A nanobody against a Brevibacillus brevis acetyltransferase

The surface this nanobody covers includes an acidic helical stretch, exposed aromatic side chains on strands, and several loops. It belongs to BBR47_38600, an uncharacterized N-acetyltransferase from Brevibacillus brevis.

Target: MFEVRRLQINYKTLEEFQKFREFGLEELSMKEDLEANIVENDSESPFYGIYDNDLLVARMSLYKIDGKYDRYFQPAQDYYELWKLEVLPDYRSKDYGTALVNHAKSFGAPIKTNSRCRADDFWLKMGFTPVKYNLMRDRGENPYVWLPESVELQD

Starting binder: QVQLVESGGGLVQPGGSLRLSCAASGFTIYKAFMYWVRQAPGKGPEWLSHMTARFGLKKYTDSVKGRFTISRDNAKNTLYLQMNSLKPDDTAVYYCVALDFRLGGQLYWGQGTQVTVSS

The predicted pose of the binder on its target:
């Protein structure tokens, strides 16, 4: 069982994030997001990670979204945006990604993510399902959702 | 009521210049990640450049580096894209896109402005 830790927004975590490679400009990088918030360190960190012998080997960003912005779930409610999830190459296929997703599920609210870079199979294996695409809501994204038993998709 | 309104597009000859503006309302661009994205007919969106929240660090995709400059005026709550040395391949609808975590972590898109580079 892996221990998932909430990461602090500071320069130590920023240094640890340097080991993760990020591709393209089409989405907010976790490193850029963390760096932008170091000065105003006034909100709960959205960052979670797993260490192996003091090395950060897997990371996730998970943002709590106020239900007044909810366009995915019925009834409208607070939910989580799982923005990015990354595992260092040498540590892939060892359930680190699954551990991060299970941590996100443990909060008990619905989860929305954007499936990127041929990740559809991973999200399907994690019990996520694609939404019916809506251009006004979903432009630039490929949304997948995970639903607790009492929650339905808004249609 | 987040709103992004792009302007400054038009018809320009190859080698020419244009400056695009994106007027934002309903949030403070200083606290948001701000992006320029273009979409040519029959192609997917291409993410060109962004400024990070607060520090305003600038990033560019390779196809526009050295030709395009992103900037912002926080007092006017406006994002800019200065486009120099324009090529026919730059023809597209240009969109301003915002991400502000207080707005729920979703992307907000403007309506776009057309840029046409033609001899």
């Amino acid at each position: 069982m892996f221990e998932v830790r909430r990461l602090q927004i500071n320069y130590k975590t920023l240094e640890e994030f340097q080991k993760f490679r990020e591709f393209g400009l089409e989405e907010l990088s976790m490193k850029e997001d963390l760096e932008a918030n170091i000065v105003e360190n006034d909100s709960e960190s959205p960052f979670y990670g797993i260490y192996d012998n003091d090395l950060l080997v897997a990371r996730m960003s998970l943002y709590k979204i106020d239900g007044k912005y909810d366009r995915y779930f019925q009834p409208a409610q607070d939910y989580y945006e799982l923005w990015k999830l990354e595992v260092l190459p040498d540590y892939r296929s060892k359930d680190y990604g699954t551990a991060l997703v299970n941590h996100a599920k443990s909060f008990g609210a619905p989860i929305k993510t954007n499936s990127r870079c041929r990740a559809d199979d991973f999200w399907l294996k994690m019990g996520f399902t694609p939404v019916k695409y809506n251009l006004m809501r979903d432009r630039g994204e490929n949304p997948y959702v995970w639903l607790p038993e009492s929650v339905e998709l808004q249609d | 009521q987040v709103q992004l309104v792009e302007s400054g597009g038009g018809l320009v000859q190859p080698g020419g210049s244009l400056r695009l503006s994106c007027a934002a309302s309903g949030f403070t661009i200083y606290k948001a990640f701000m992006y320029w994205v273009r979409q040519a007919p029959g192609k997917g969106p291409e993410w060109l450049s962004h400024m990070t929240a607060r520090f305003g660090l600038k990033k560019y995709t390779d196809s526009v580096k050295g030709r395009f400059t992103i900037s912002r005026d926080n007092a006017k709550n406006t994002l800019y894209l200065q486009m120099n040395s324009l090529k026919p391949d730059d023809t597209a609808v240009y969109y301003c896109v915002a991400l502000d975590f207080r707005l729920g972590g979703q992307l907000y898109w403007g309506q776009g402005t057309q840029v046409t580079v033609s001899s």

Numbering is sequential along each chain, with no antibody scheme. All structures and binding changes here are computed, not measured in the lab. Each variant is built on and compared with the incumbent, the best design so far.

1. The L107M variant is predicted to bind about as well as the starting design. In CDR3, leucine rests against target E141, whereas methionine reaches target E27 and W83. One set of contacts seems to compensate for the other, and leucine stays.

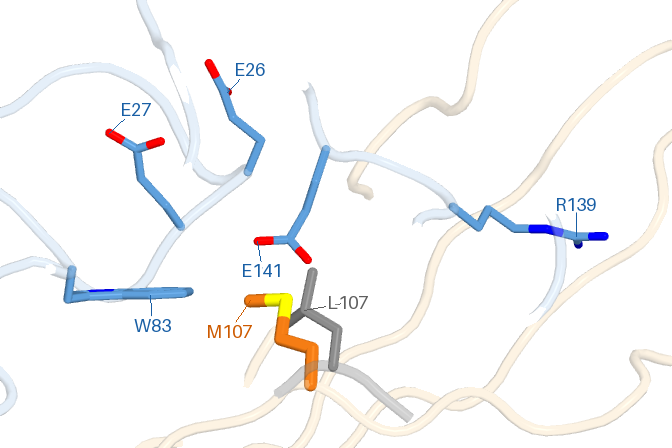
L107M near target E27, W83 and E141, with the old side chain gray, the new one orange and target residues blue. Only one of the repeated predictions is pictured each time, with dashes for its possible hydrogen bonds; the discussion ignores those that don't recur across predictions.

2. Y35D with A53P: a far worse binder, by prediction. Y35 in CDR1 only grazes target L25, E27 and L28, and A53 in CDR2 grazes target A36. The variant cannot be placed reliably. Added charge near a glutamate or a proline-distorted loop could be responsible.

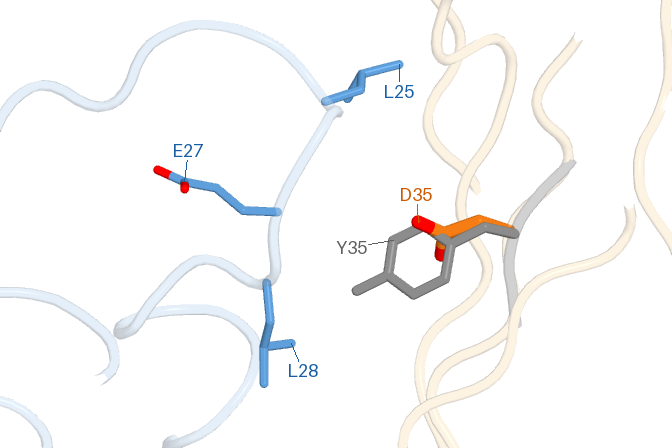
Y35D laid onto the incumbent's pose, beside target L25, E27 and L28.

3. Introduced together into CDR3, L99P and R102G greatly impair predicted binding. L99 lies against target L28 and W83, while R102 just brushes target Y69. No dependable complex emerges. Proline and glycine may both reshape the loop, and their effects cannot be separated.

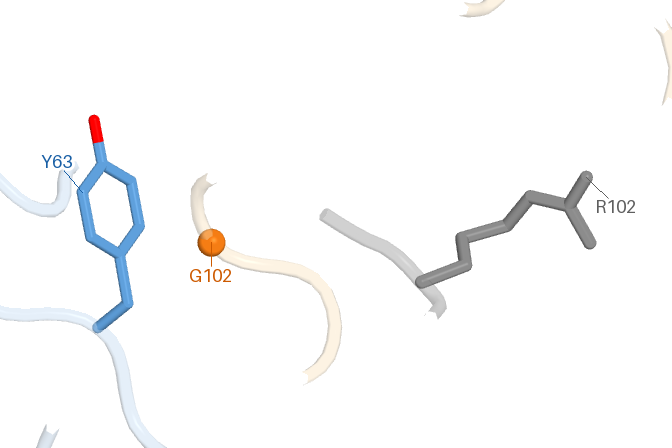
R102G laid onto the incumbent's pose, near target Y63.

4. The L107D variant is expected to bind far worse. Leucine's contact with target E141 gives way to an uncertain binding mode. Since methionine is tolerated, the likely problem is a negative charge where a nonpolar side chain sits among target glutamates.

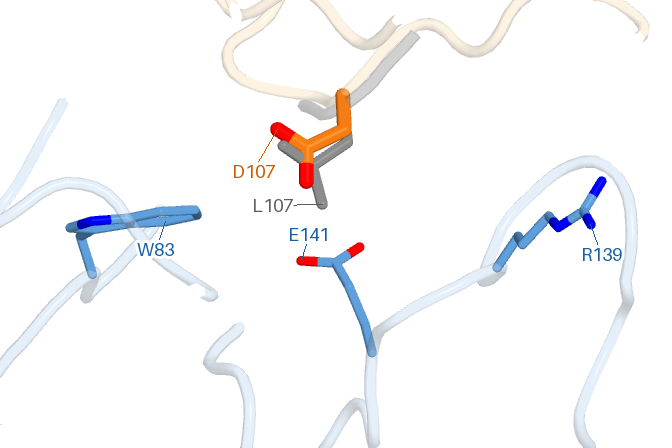
L107D laid onto the incumbent's pose, near target W83, R139 and E141.

5. F55L with L103W: weaker computed binding. The ring of F55 in CDR2 covers target E35 and V39, and L103 in CDR3 lightly meets target Y69. The variant's placement is unreliable, so lost aromatic surface and added bulk both remain possible causes.

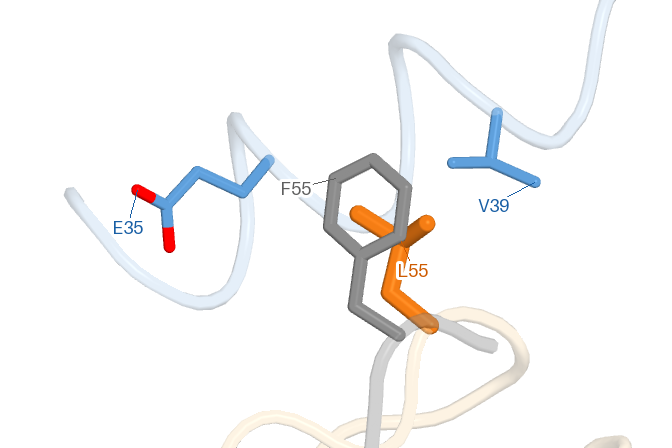
F55L beside target E35 and V39.

6. In CDR2, R54Q and K59R together improve predicted binding. R54 forms a salt bridge with target E40; glutamine hydrogen-bonds to it instead and also lies against target A36 and V39. R59 retains the lysine's salt bridge to target E32 and adds contact with target L25. Broader packing may explain the gain, though neither substitution is isolated. This variant becomes the incumbent.

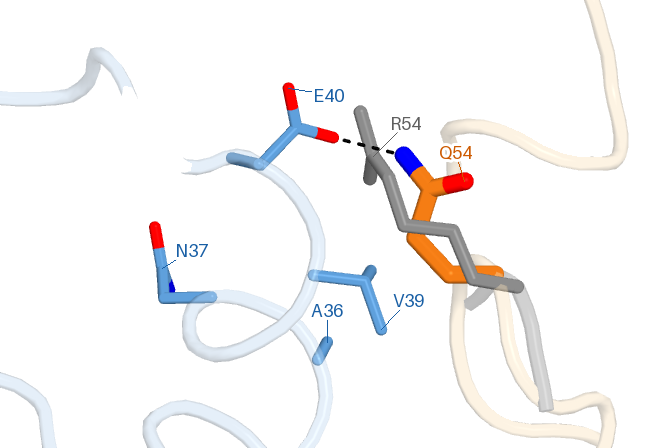
R54Q beside target A36, N37, V39 and E40.

7. The T52S variant is predicted to bind better. Both side chains at this CDR2 position touch target E32, while binder F33 shifts a contact from target A36 to D33. Removing a methyl group may let the loop settle differently, but the contacts offer no clear explanation. S52 is carried forward.

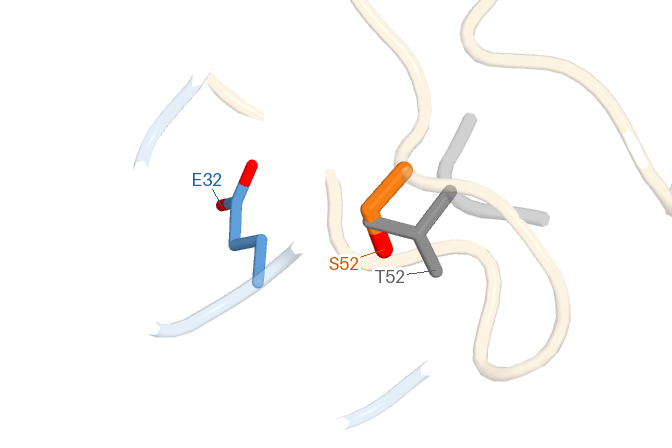
T52S beside target E32.

8. R102D: a large predicted loss. In the current incumbent, R102 lies along target E40 and forms a salt bridge with it. Aspartate keeps only the backbone hydrogen bond to target Y69, and binder F33, S52 and Q54 each lose a helix contact. Reversing the charge plausibly turns attraction into repulsion.

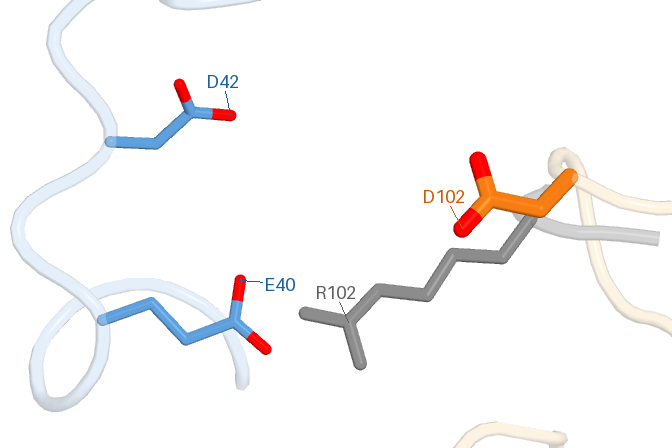
R102D near target E40 and D42.

9. Introducing G105R into CDR3 impairs modelled binding. Glycine skims target I65 and W83, whereas arginine presses against both, plus target Y63 and E81. Despite other gains, binder F101 loses target Y63 and binder S52 loses target E32. The new side chain may displace more useful contacts than it makes.

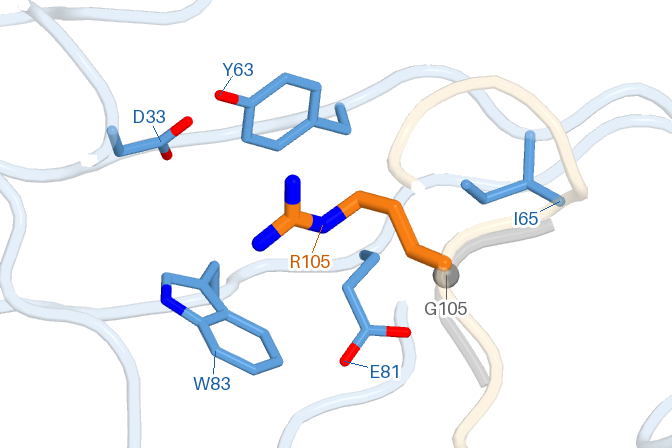
G105R among target Y63, I65, E81 and W83.

10. The R59L variant is expected to bind worse, although both residues touch target L25. Packing does not explain this. Charge might: lysine and arginine can each pair with target E32, though that bridge is absent from the current incumbent's model. R59 stays.

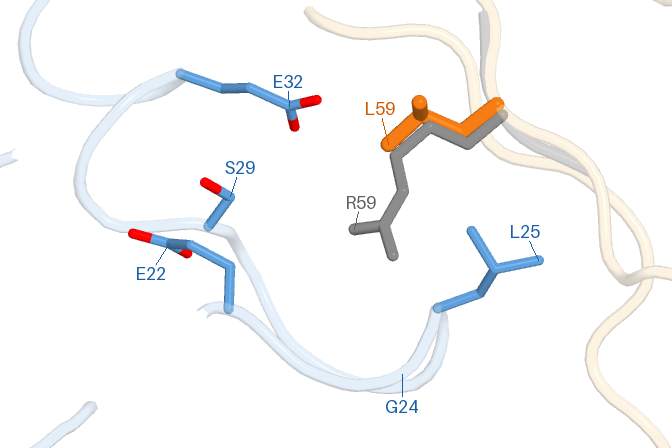
R59L near target E22, L25, S29 and E32.

11. G104F: much weaker binding, as computed. This CDR3 glycine sits at the fringe of target I65, Y69 and Y79. Phenylalanine settles against target Y69 and binder Y35 gains contacts, but binder S52 and Q54 lose target E32 and A36, respectively. The loop may need glycine's small size or backbone freedom.

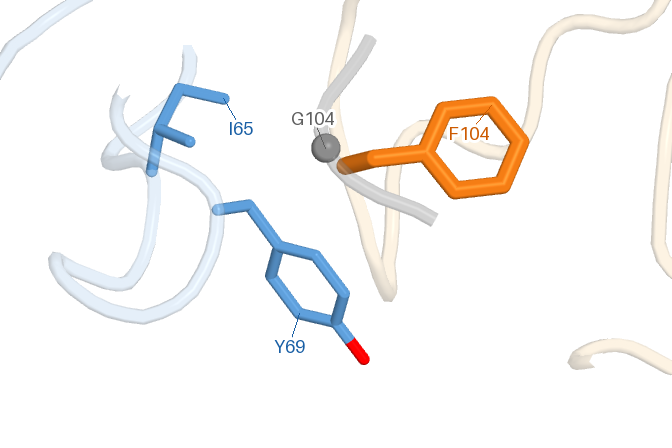
G104F beside target I65 and Y69.

12. When introduced into the incumbent, R102F severely impairs predicted binding. Phenylalanine cannot reproduce the salt bridge to target E40, and no trustworthy arrangement is found. Because a neutral replacement also fares badly, the loss of arginine itself probably matters, beyond any repulsion from aspartate.

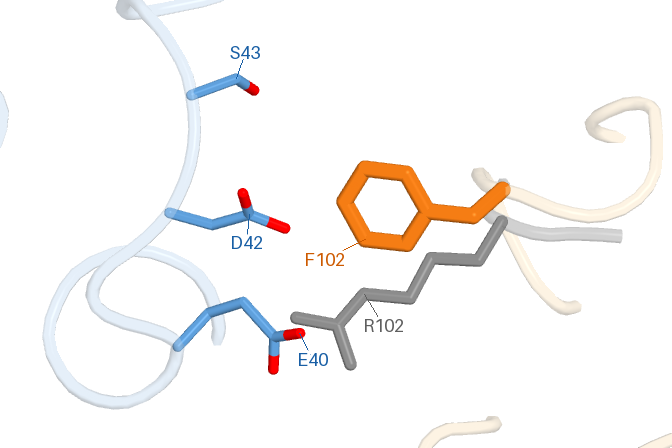
R102F near target E40, D42 and S43.

13. The variant combining L99F and F101L is predicted to bind far worse. Both original CDR3 residues contact target L28 and W83, and F101 also reaches target Y63 and E81. After the swap, the binder's position is uncertain. Overall hydrophobicity is unchanged, which suggests that shape matters at this patch.

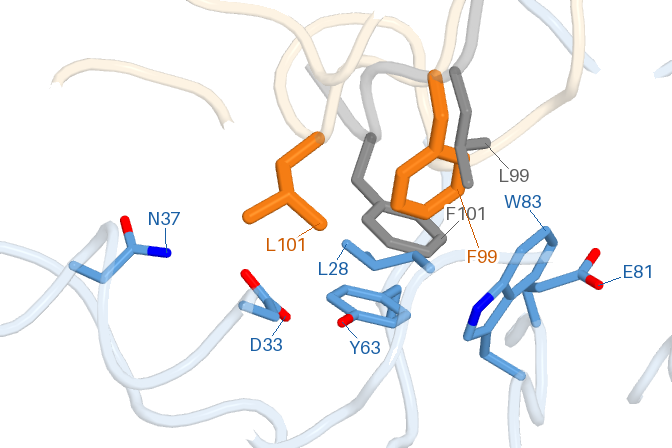
L99F and F101L near target L28, Y63, E81 and W83.

14. F101P with Q106K: a steep drop in expected binding. Proline keeps target Y63 and W83 but gives up target L28 and E81. Also in CDR3, lysine replaces a hydrogen bond to target R71 with a close approach of two positive charges. Binder R102 rearranges too, and either substitution could account for the drop.

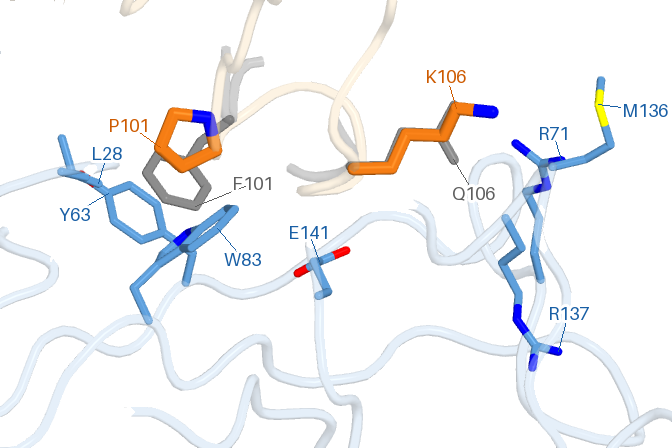
F101P and Q106K near target L28, Y63, R71 and W83.

15. Introducing Y35H weakens predicted binding. Tyrosine lightly touches target L25 and L28, and histidine reaches only L25. Such faint contacts explain little; tyrosine may instead support the neighboring binder loops.

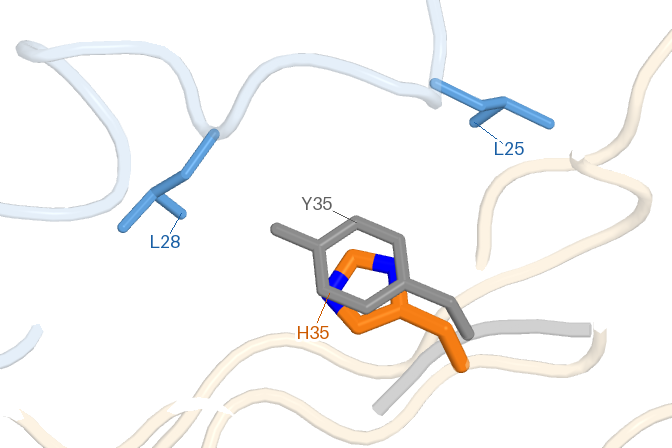
Y35H beside target L25 and L28.

16. The Q54Y variant is predicted to bind better. Like glutamine, tyrosine contacts target A36, V39 and E40 and hydrogen-bonds to E40, while binder F33 returns from target D33 to A36. The partners at position 54 are unchanged, but a broad, rigid ring may cover the helix more effectively. Y54 is kept.

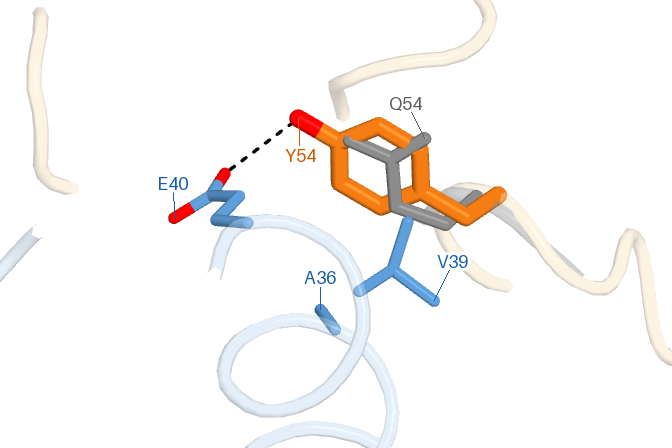
Q54Y beside target A36, V39 and E40.

The best design carries T52S, R54Y and K59R relative to the start. It has a confidently modelled interface and is predicted to bind far better.

Final binder: QVQLVESGGGLVQPGGSLRLSCAASGFTIYKAFMYWVRQAPGKGPEWLSHMSAYFGLKRYTDSVKGRFTISRDNAKNTLYLQMNSLKPDDTAVYYCVALDFRLGGQLYWGQGTQVTVSS

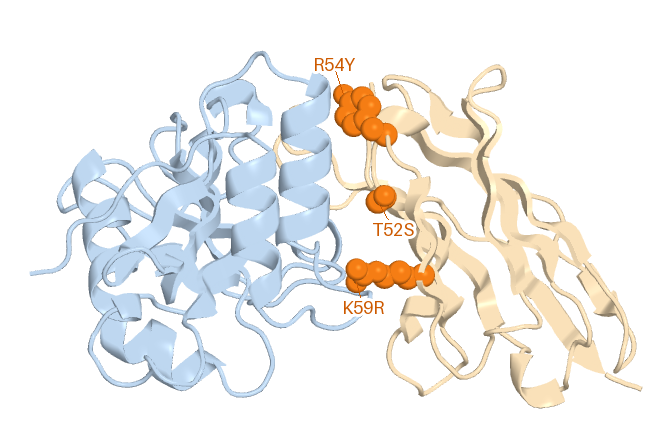
The final complex, with the target pale blue, the binder pale orange and side chains that differ from the start as orange spheres.

Along the target's acidic helical stretch, the predictions favor charge pairing combined with close packing. Binder R102 pairs with target E40, and binder R59 and H50 engage target E32, with a small serine at 52. Aromatic binder residues F33, Y54 and F55 cover the helix, and Y54 adds a hydrogen bond.

At target L28, Y63 and W83, the favored arrangement is binder L99 and F101, with glycines at 104 and 105. Binder position 107 accepts leucine or methionine, and neutral Q106 suits target R71. Tyrosine is preferred at 35. Framework residues Q39, Y95 and W109 hold target R139, and binder W47 meets target E26, though none of these is varied.

The predictions argue against aspartate at binder positions 102 and 107, uncharged replacements for R59 or R102, and bulk at the two CDR3 glycines. Prolines in the loops and lysine facing target R71 are also suspect, but appear only in double substitutions.